Biochemist: How does a minibinder grip a site where greasy side chains and a strand's exposed backbone lie among charged residues? The target is an archaeal HTH bat-type domain-containing protein.

Target sequence: MMEAVISLKIPQNWMSEIPEKHPVTIKVIDRVPYSDRGVKDLVEIAGPQDVMDEVLRDIRKNPMVTKVETTMTERGKLIGAVTTSRCDICRILTDSDVFLISAETRDNGKVDWTLVLSDKAVLKDIFDHLKNKSVEAELVKLTKIDDKESLTERQDKIAKVAFERGYFDYPKRISLRELARMFEVSPSTLSEILRKGQRKIVLDYFKKQRQTI

Starting binder: RIVSNGVEIIDPAVREIYLRGKSAGYDIIMEPDGGPLIKIYAADEEDRDRKLSEYLDYVEEAWDAN

A model of the two together, with the target as the first chain:
Amino acid sequence: MMEAVISLKIPQNWMSEIPEKHPVTIKVIDRVPYSDRGVKDLVEIAGPQDVMDEVLRDIRKNPMVTKVETTMTERGKLIGAVTTSRCDICRILTDSDVFLISAETRDNGKVDWTLVLSDKAVLKDIFDHLKNKSVEAELVKLTKIDDKESLTERQDKIAKVAFERGYFDYPKRISLRELARMFEVSPSTLSEILRKGQRKIVLDYFKKQRQTI
Amino acid sequence: RIVSNGVEIIDPAVREIYLRGKSAGYDIIMEPDGGPLIKIYAADEEDRDRKLSEYLDYVEEAWDAN
Repeated sequence: MMEAVISLKIPQNWMSEIPEKHPVTIKVIDRVPYSDRGVKDLVEIAGPQDVMDEVLRDIRKNPMVTKVETTMTERGKLIGAVTTSRCDICRILTDSDVFLISAETRDNGKVDWTLVLSDKAVLKDIFDHLKNKSVEAELVKLTKIDDKESLTERQDKIAKVAFERGYFDYPKRISLRELARMFEVSPSTLSEILRKGQRKIVLDYFKKQRQTI
Repeated sequence: RIVSNGVEIIDPAVREIYLRGKSAGYDIIMEPDGGPLIKIYAADEEDRDRKLSEYLDYVEEAWDAN
């Protein structure tokens, strides 16, 4: 199992177009197939509240968007469901043997896809499909997801001590610096070790929720 | 000892990939709160496709060896 981050510019896509005009970020929380060529996305949109009406108006004006349902607005955040009748690029993921962790807007109209997939052949297939659609895409990150190979005995011990000493509590009972001093590593080294452990736990949680792996 | 972007590379597989990248046309950039990032340097689309395929093959080998 591996995690990949792909950065791409999806042409004529509502998610890529909106941040070019408005100071908002868009994150896909969940995506399901819709009809033959479309998708239904559960999204969070974050930004200034005074632009949200115009953002929704512009989303609805997109030729491929057939339905927009909003459920609530919090300070600077909107949650909604956006149904797209056709997005051949989006369908690459829903028809592929991959698990979409998130799709999140970046600067310059780019979208980052965070994916979990079984092997490099699946990743090569995704890039081939993107190339066939003339979509420029860049592999930004590739990491291994395997308990036996991603965590050392030392890293596991550090994560256990961090948990027991209240590093993950609110409020924290031990600081990053104090914990790093105990293990005689830099705070940046310790932070990376803990991040790997947290990421693994989150991925294991999503595997159990989806039961598709 | 290998350091990228001010962060020490500890993982043996990542160290192998970093060292290979200097001669193979890609680079591994460490982030304090993320993971290793990849930058593939290519002259054109065909060169990028070839380097991507080679990178995927080598990463898999490095993971299996470590």

Structural biologist: It has to cover the nonpolar surface while leaving polar groups a partner or access to water. All structures and binding outcomes here are computed, not measured.

Biochemist: Would you expect Ile38→Phe/Glu45→Asp to help this binder engage the target?

Structural biologist: No, it is predicted to hinder engagement severely. In the starting design, our template until something improves on it, Ile38 in the second strand rests against target Leu139 and Val140, with a backbone hydrogen bond to Val140. Glu45, in the second helix, touches target Lys131. The variant has no reliable pose, and neither mutation can be blamed alone.

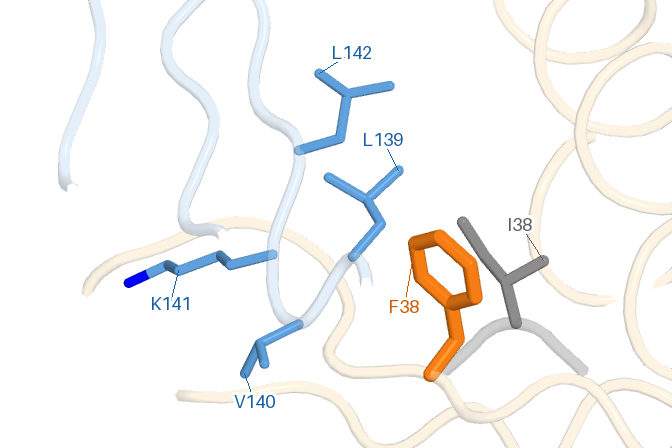
Ile38→Phe, with the old side chain gray, the new one orange, and target Leu139, Val140, Lys141 and Leu142 blue. Dashes in these pictures mark polar contacts in a single prediction; the text goes by what most predictions agree on, which may be fewer bonds.

Biochemist: How does Glu31→Lys look for binding?

Structural biologist: Poor; predicted binding deteriorates sharply. Glu31, in the binder's first strand, has no steady target contact, yet the variant cannot be placed with confidence. Reversing the charge may be unfavorable near a lysine-rich site, but the contacts don't explain it.

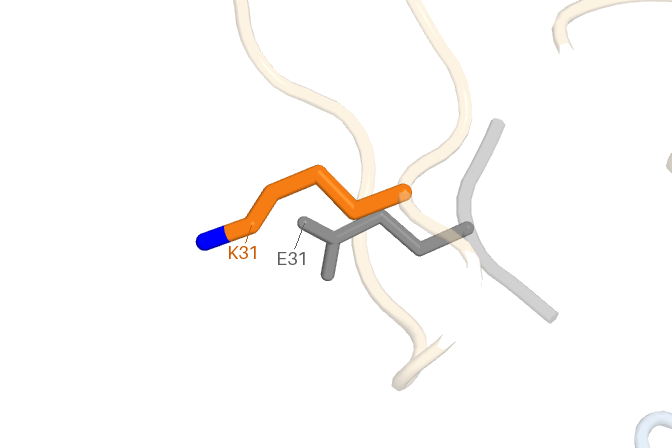
Glu31→Lys laid onto the template's pose, with no target residue near enough to draw.

Biochemist: Gly35→Asp would impair recognition of the target. True?

Structural biologist: Not true; modelled recognition improves. Gly35, in the second strand, only grazes target Lys141, whereas aspartate lies against it and forms a salt bridge. That charge pairing probably explains the gain, and Asp35 joins the template.

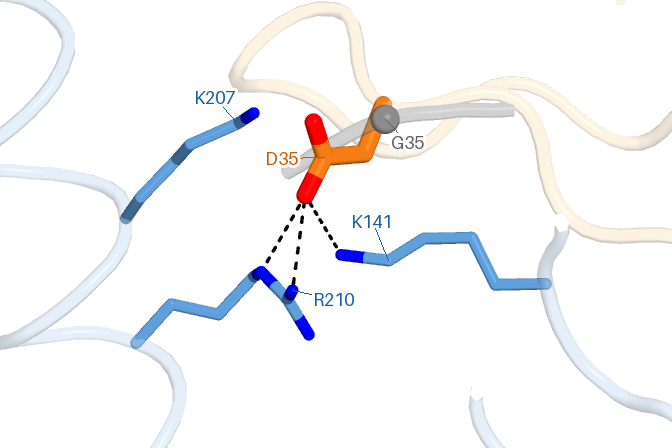
Gly35→Asp near target Lys141, Lys207 and Arg210, with the old binder laid onto the new pose.

Biochemist: Is the Glu60→Asp variant expected to keep, gain or lose binding?

Structural biologist: It is expected to lose a great deal. Glu60, in the second helix, lies along target Lys120 and forms a salt bridge with it. Aspartate keeps the charge but yields no dependable pose. It is one methylene shorter, so reach seems to matter.

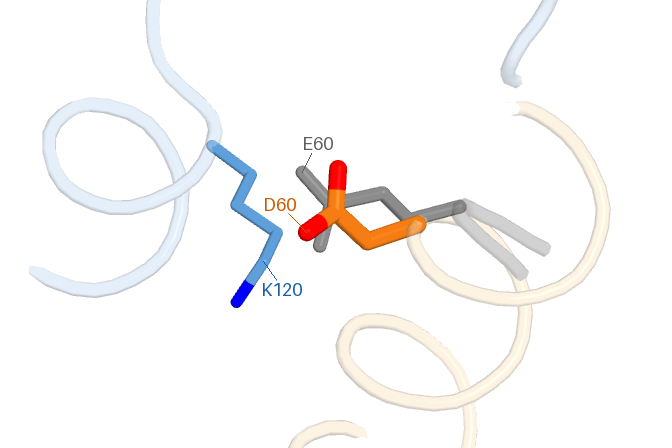
Glu60→Asp beside target Lys120.

Biochemist: Would you expect Asp33→Phe/Tyr55→Val to help engagement?

Structural biologist: No, predicted engagement is far weaker. Asp33, in a loop, skims target Leu203, while Tyr55, in the second helix, covers target Leu139. No convincing complex emerges afterward. Valine may leave that leucine uncovered, though this step doesn't separate the mutations.

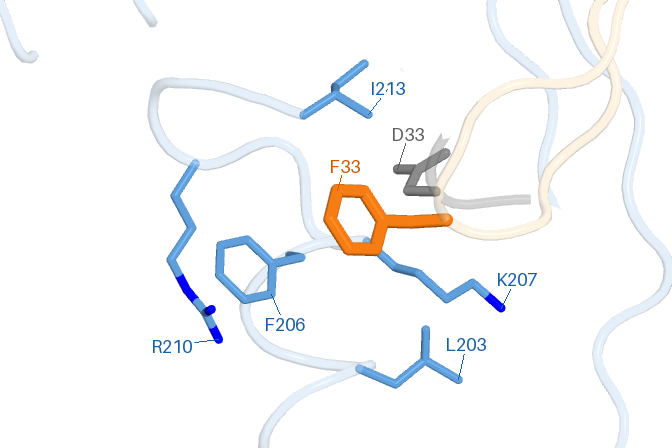
Asp33→Phe near target Leu203, Phe206, Lys207 and Arg210.

Biochemist: How does Ile38→Val/Glu46→Asp look?

Structural biologist: Promising: computed binding improves. Val38 retains the contacts with target Leu139 and Val140, including the backbone hydrogen bond. In the second helix, Asp46 forms a salt bridge with target Lys131, where Glu46 had no steady partner. Binder Val59 also now meets target Leu142. The added charge pair or a closer fit could be responsible, and both mutations enter the template.

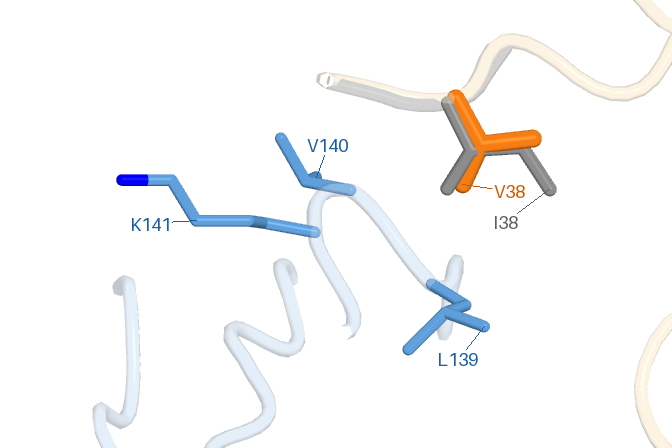
Ile38→Val by target Leu139, Val140 and Lys141, with the old binder laid onto the new pose.

Biochemist: Arg48→Lys would impair recognition. True?

Structural biologist: Not true; it is predicted to improve. Arg48, in the second helix, brushes target Glu136 and Ala137. Lysine donates a hydrogen bond to the Ala137 backbone, perhaps because its compact amine fits where the broad guanidinium doesn't. Lys48 is carried forward.

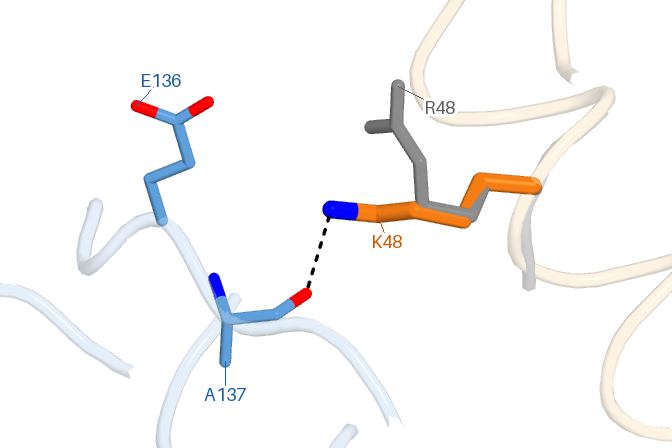
Arg48→Lys beside target Glu136 and Ala137.

Biochemist: Should Gly34→Trp keep, gain or lose binding?

Structural biologist: The prediction is a large loss. Gly34, at the start of the second strand, makes only glancing contact with target Arg199, and tryptophan leaves the pose uncertain. The indole may not fit, or the backbone may need glycine's flexibility.

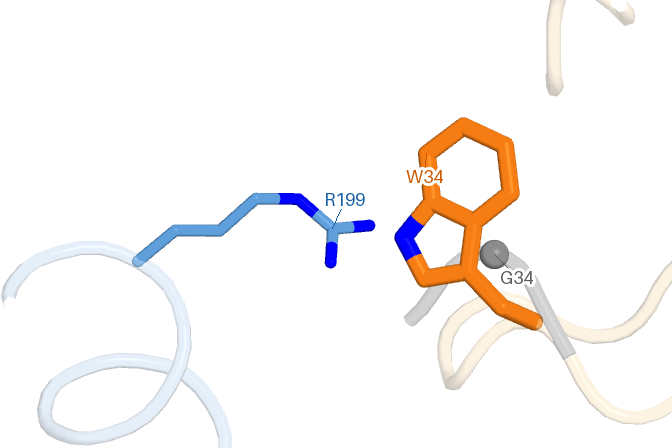
Gly34→Trp laid onto the template's pose, near target Arg199.

Biochemist: Would Pro36→Thr/Trp63→Met help the binder engage?

Structural biologist: No, it is expected to hinder engagement greatly. Pro36, in the second strand, sits against target Thr143, and Trp63, in the second helix, spans target Met2, Leu142, Thr143 and Lys144. The variant has no trustworthy placement. Losing the broad indole is a plausible cause, but so is losing the proline.

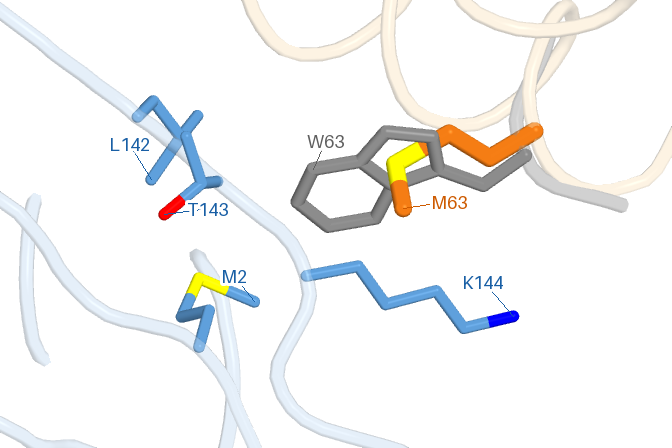
Trp63→Met laid onto the template's pose, among target Met2, Leu142, Thr143 and Lys144.

Biochemist: How does Lys48→Leu look for binding?

Structural biologist: Poor; modelled binding falls steeply. Leucine's side chain cannot replace the hydrogen bond from Lys48 to the backbone of target Ala137, and no clear pose remains. Since arginine also trails lysine, I infer that this position needs a well-placed donor.

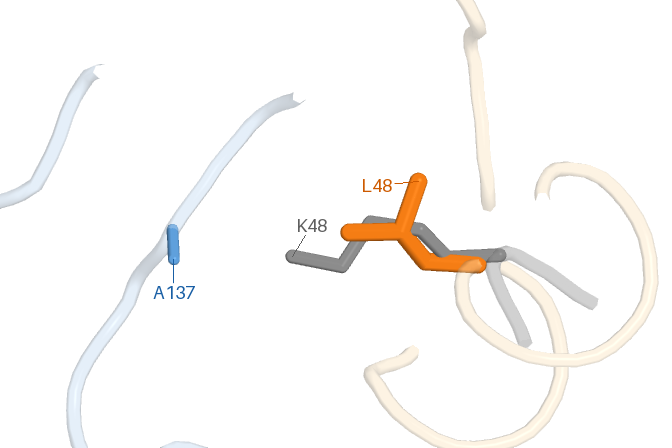
Lys48→Leu laid onto the template's pose, beside target Ala137.

Biochemist: Asp33→Glu/Pro36→Leu would impair recognition. True?

Structural biologist: True, predicted recognition is impaired. Asp33 lightly touches target Arg199 and Leu203, and Glu33 only Arg199. Leu36 trades proline's packing against target Thr143 for faint contact with Val140 and Lys141. The binder shifts: its Asp35 and Lys39 settle against target Thr143 and Glu138 respectively, while its Asp49 stops packing against target Lys131. The new contacts apparently don't compensate.

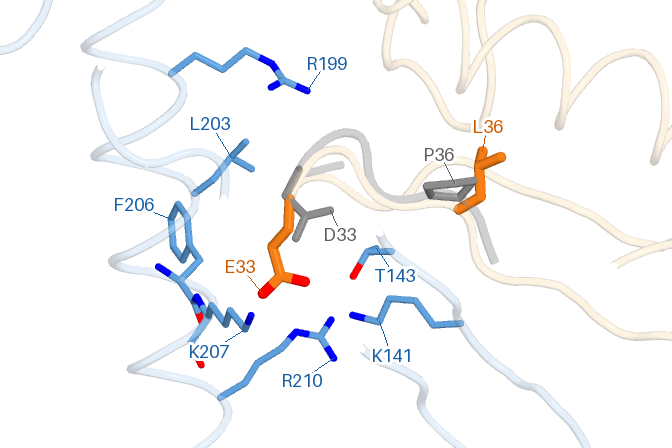
Asp33→Glu/Pro36→Leu with target residues including Lys141, Thr143, Arg199 and Leu203.

Biochemist: Is Asp49→Leu likely to keep, gain or lose binding?

Structural biologist: It is predicted to lose heavily. Asp49, in the second helix, leans on target Lys131 and forms a salt bridge with it, despite the like charge of target Asp128 nearby. Leucine gives no reliable pose, possibly because a greasy group suits these charged neighbors badly.

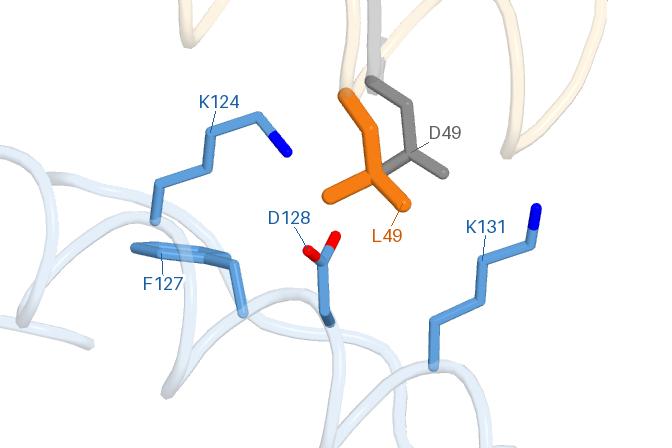
Asp49→Leu among target Lys124, Phe127, Asp128 and Lys131.

Biochemist: Would you expect Asp49→Ser to help?

Structural biologist: No, computed engagement seems about the same. Serine replaces the salt bridge to target Lys131 with a hydrogen bond and removes the like charge near target Asp128. Those effects may offset each other, suggesting that polarity matters more here than charge. The template keeps Asp49.

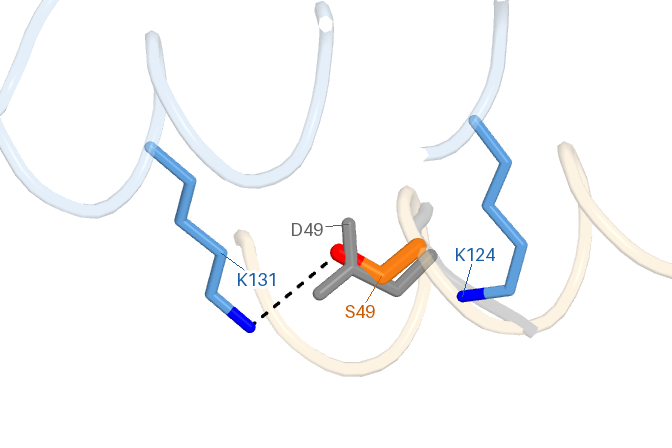
Asp49→Ser near target Lys124 and Lys131.

Biochemist: How does Asp47→Glu look?

Structural biologist: Unremarkable, with predicted binding essentially unchanged. Neither residue at this second-helix position steadily touches the target. Binder Asp35 and Pro36 lose their packing against target Lys141 and Thr143, at no evident cost. Asp47 stays.

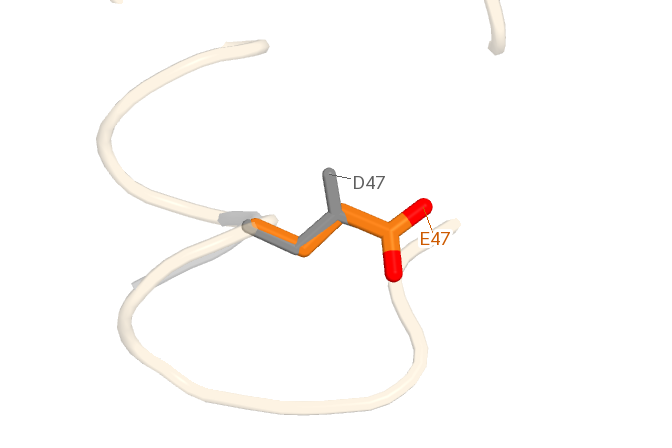
Asp47→Glu, with the old binder laid onto the new pose and no target residue near enough to draw.

Biochemist: Val38→Tyr would impair recognition. True?

Structural biologist: True, and severely so in the prediction. Tyrosine preserves the backbone hydrogen bond to target Val140, but its packing moves from target Leu139 and Val140 to Lys141 and Leu142. The binder shifts, bringing its Leu56 against target Leu123, while its Pro36 and Asp49 lose their packing against target Thr143 and Lys131. The ring is probably too bulky for the original fit.

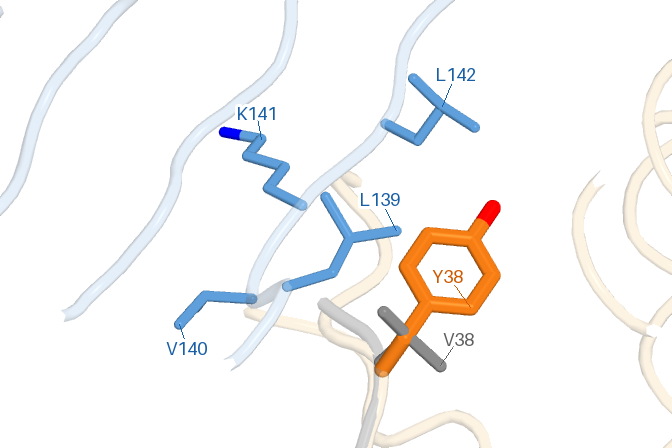
Val38→Tyr beside target Leu139, Val140, Lys141 and Leu142.

Biochemist: Should Asp33→Gln keep, gain or lose binding?

Structural biologist: It is expected to keep it. Where the loop's aspartate grazes target Arg199 and Leu203, glutamine rests against Leu203. That contact seems to add little, so Asp33 remains.

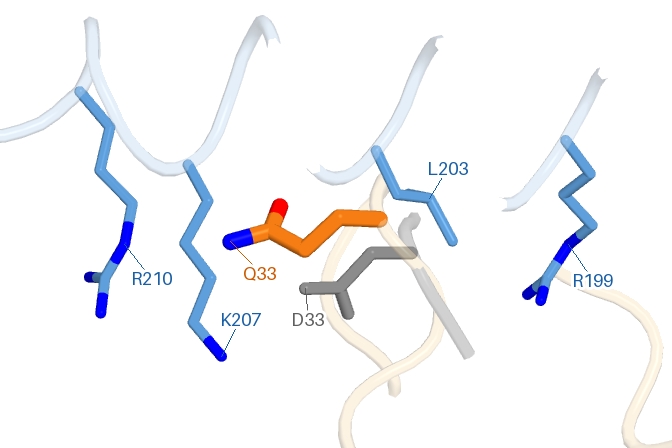
Asp33→Gln near target Arg199, Leu203, Lys207 and Arg210.

Biochemist: Which design is best overall?

Structural biologist: The one carrying Gly35→Asp/Ile38→Val/Glu46→Asp/Arg48→Lys. It is predicted to bind far better than the start, with a confidently modelled interface.

Its sequence: RIVSNGVEIIDPAVREIYLRGKSAGYDIIMEPDGDPLVKIYAADEDDKDRKLSEYLDYVEEAWDAN

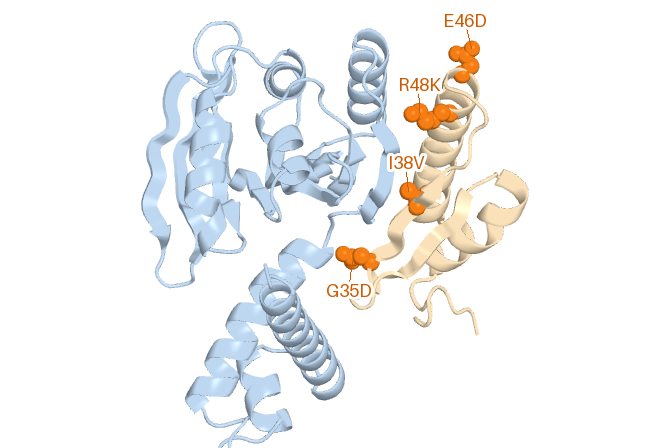
The whole final complex, with the target pale blue, the binder pale orange and side chains that differ from the start as orange spheres.

Biochemist: So what does this target want from a binder?

Structural biologist: The predictions favor a paired strand and a nonpolar core. Binder Val38 hydrogen-bonds through its backbone to target Val140, and a compact aliphatic side chain suits that position. From the helix, Leu52, Tyr55, Val59 and the broad Trp63 cover target Phe127, Leu139 and Leu142, although no step isolates their contributions.

Around that core, they favor acids facing the target's lysines: Asp35 at Lys141, Asp46 and Asp49 at Lys131, and Asp57 and Glu60 at Lys120. Binder position 60 appears to need glutamate's length, 49 accepts a small polar serine, and 48 does best with lysine reaching the target backbone.

They disfavor tyrosine at 38, tryptophan at 34, leucine at 48 or 49, and lysine at 31. Keeping Pro36 also looks prudent, though it is only ever replaced alongside another mutation.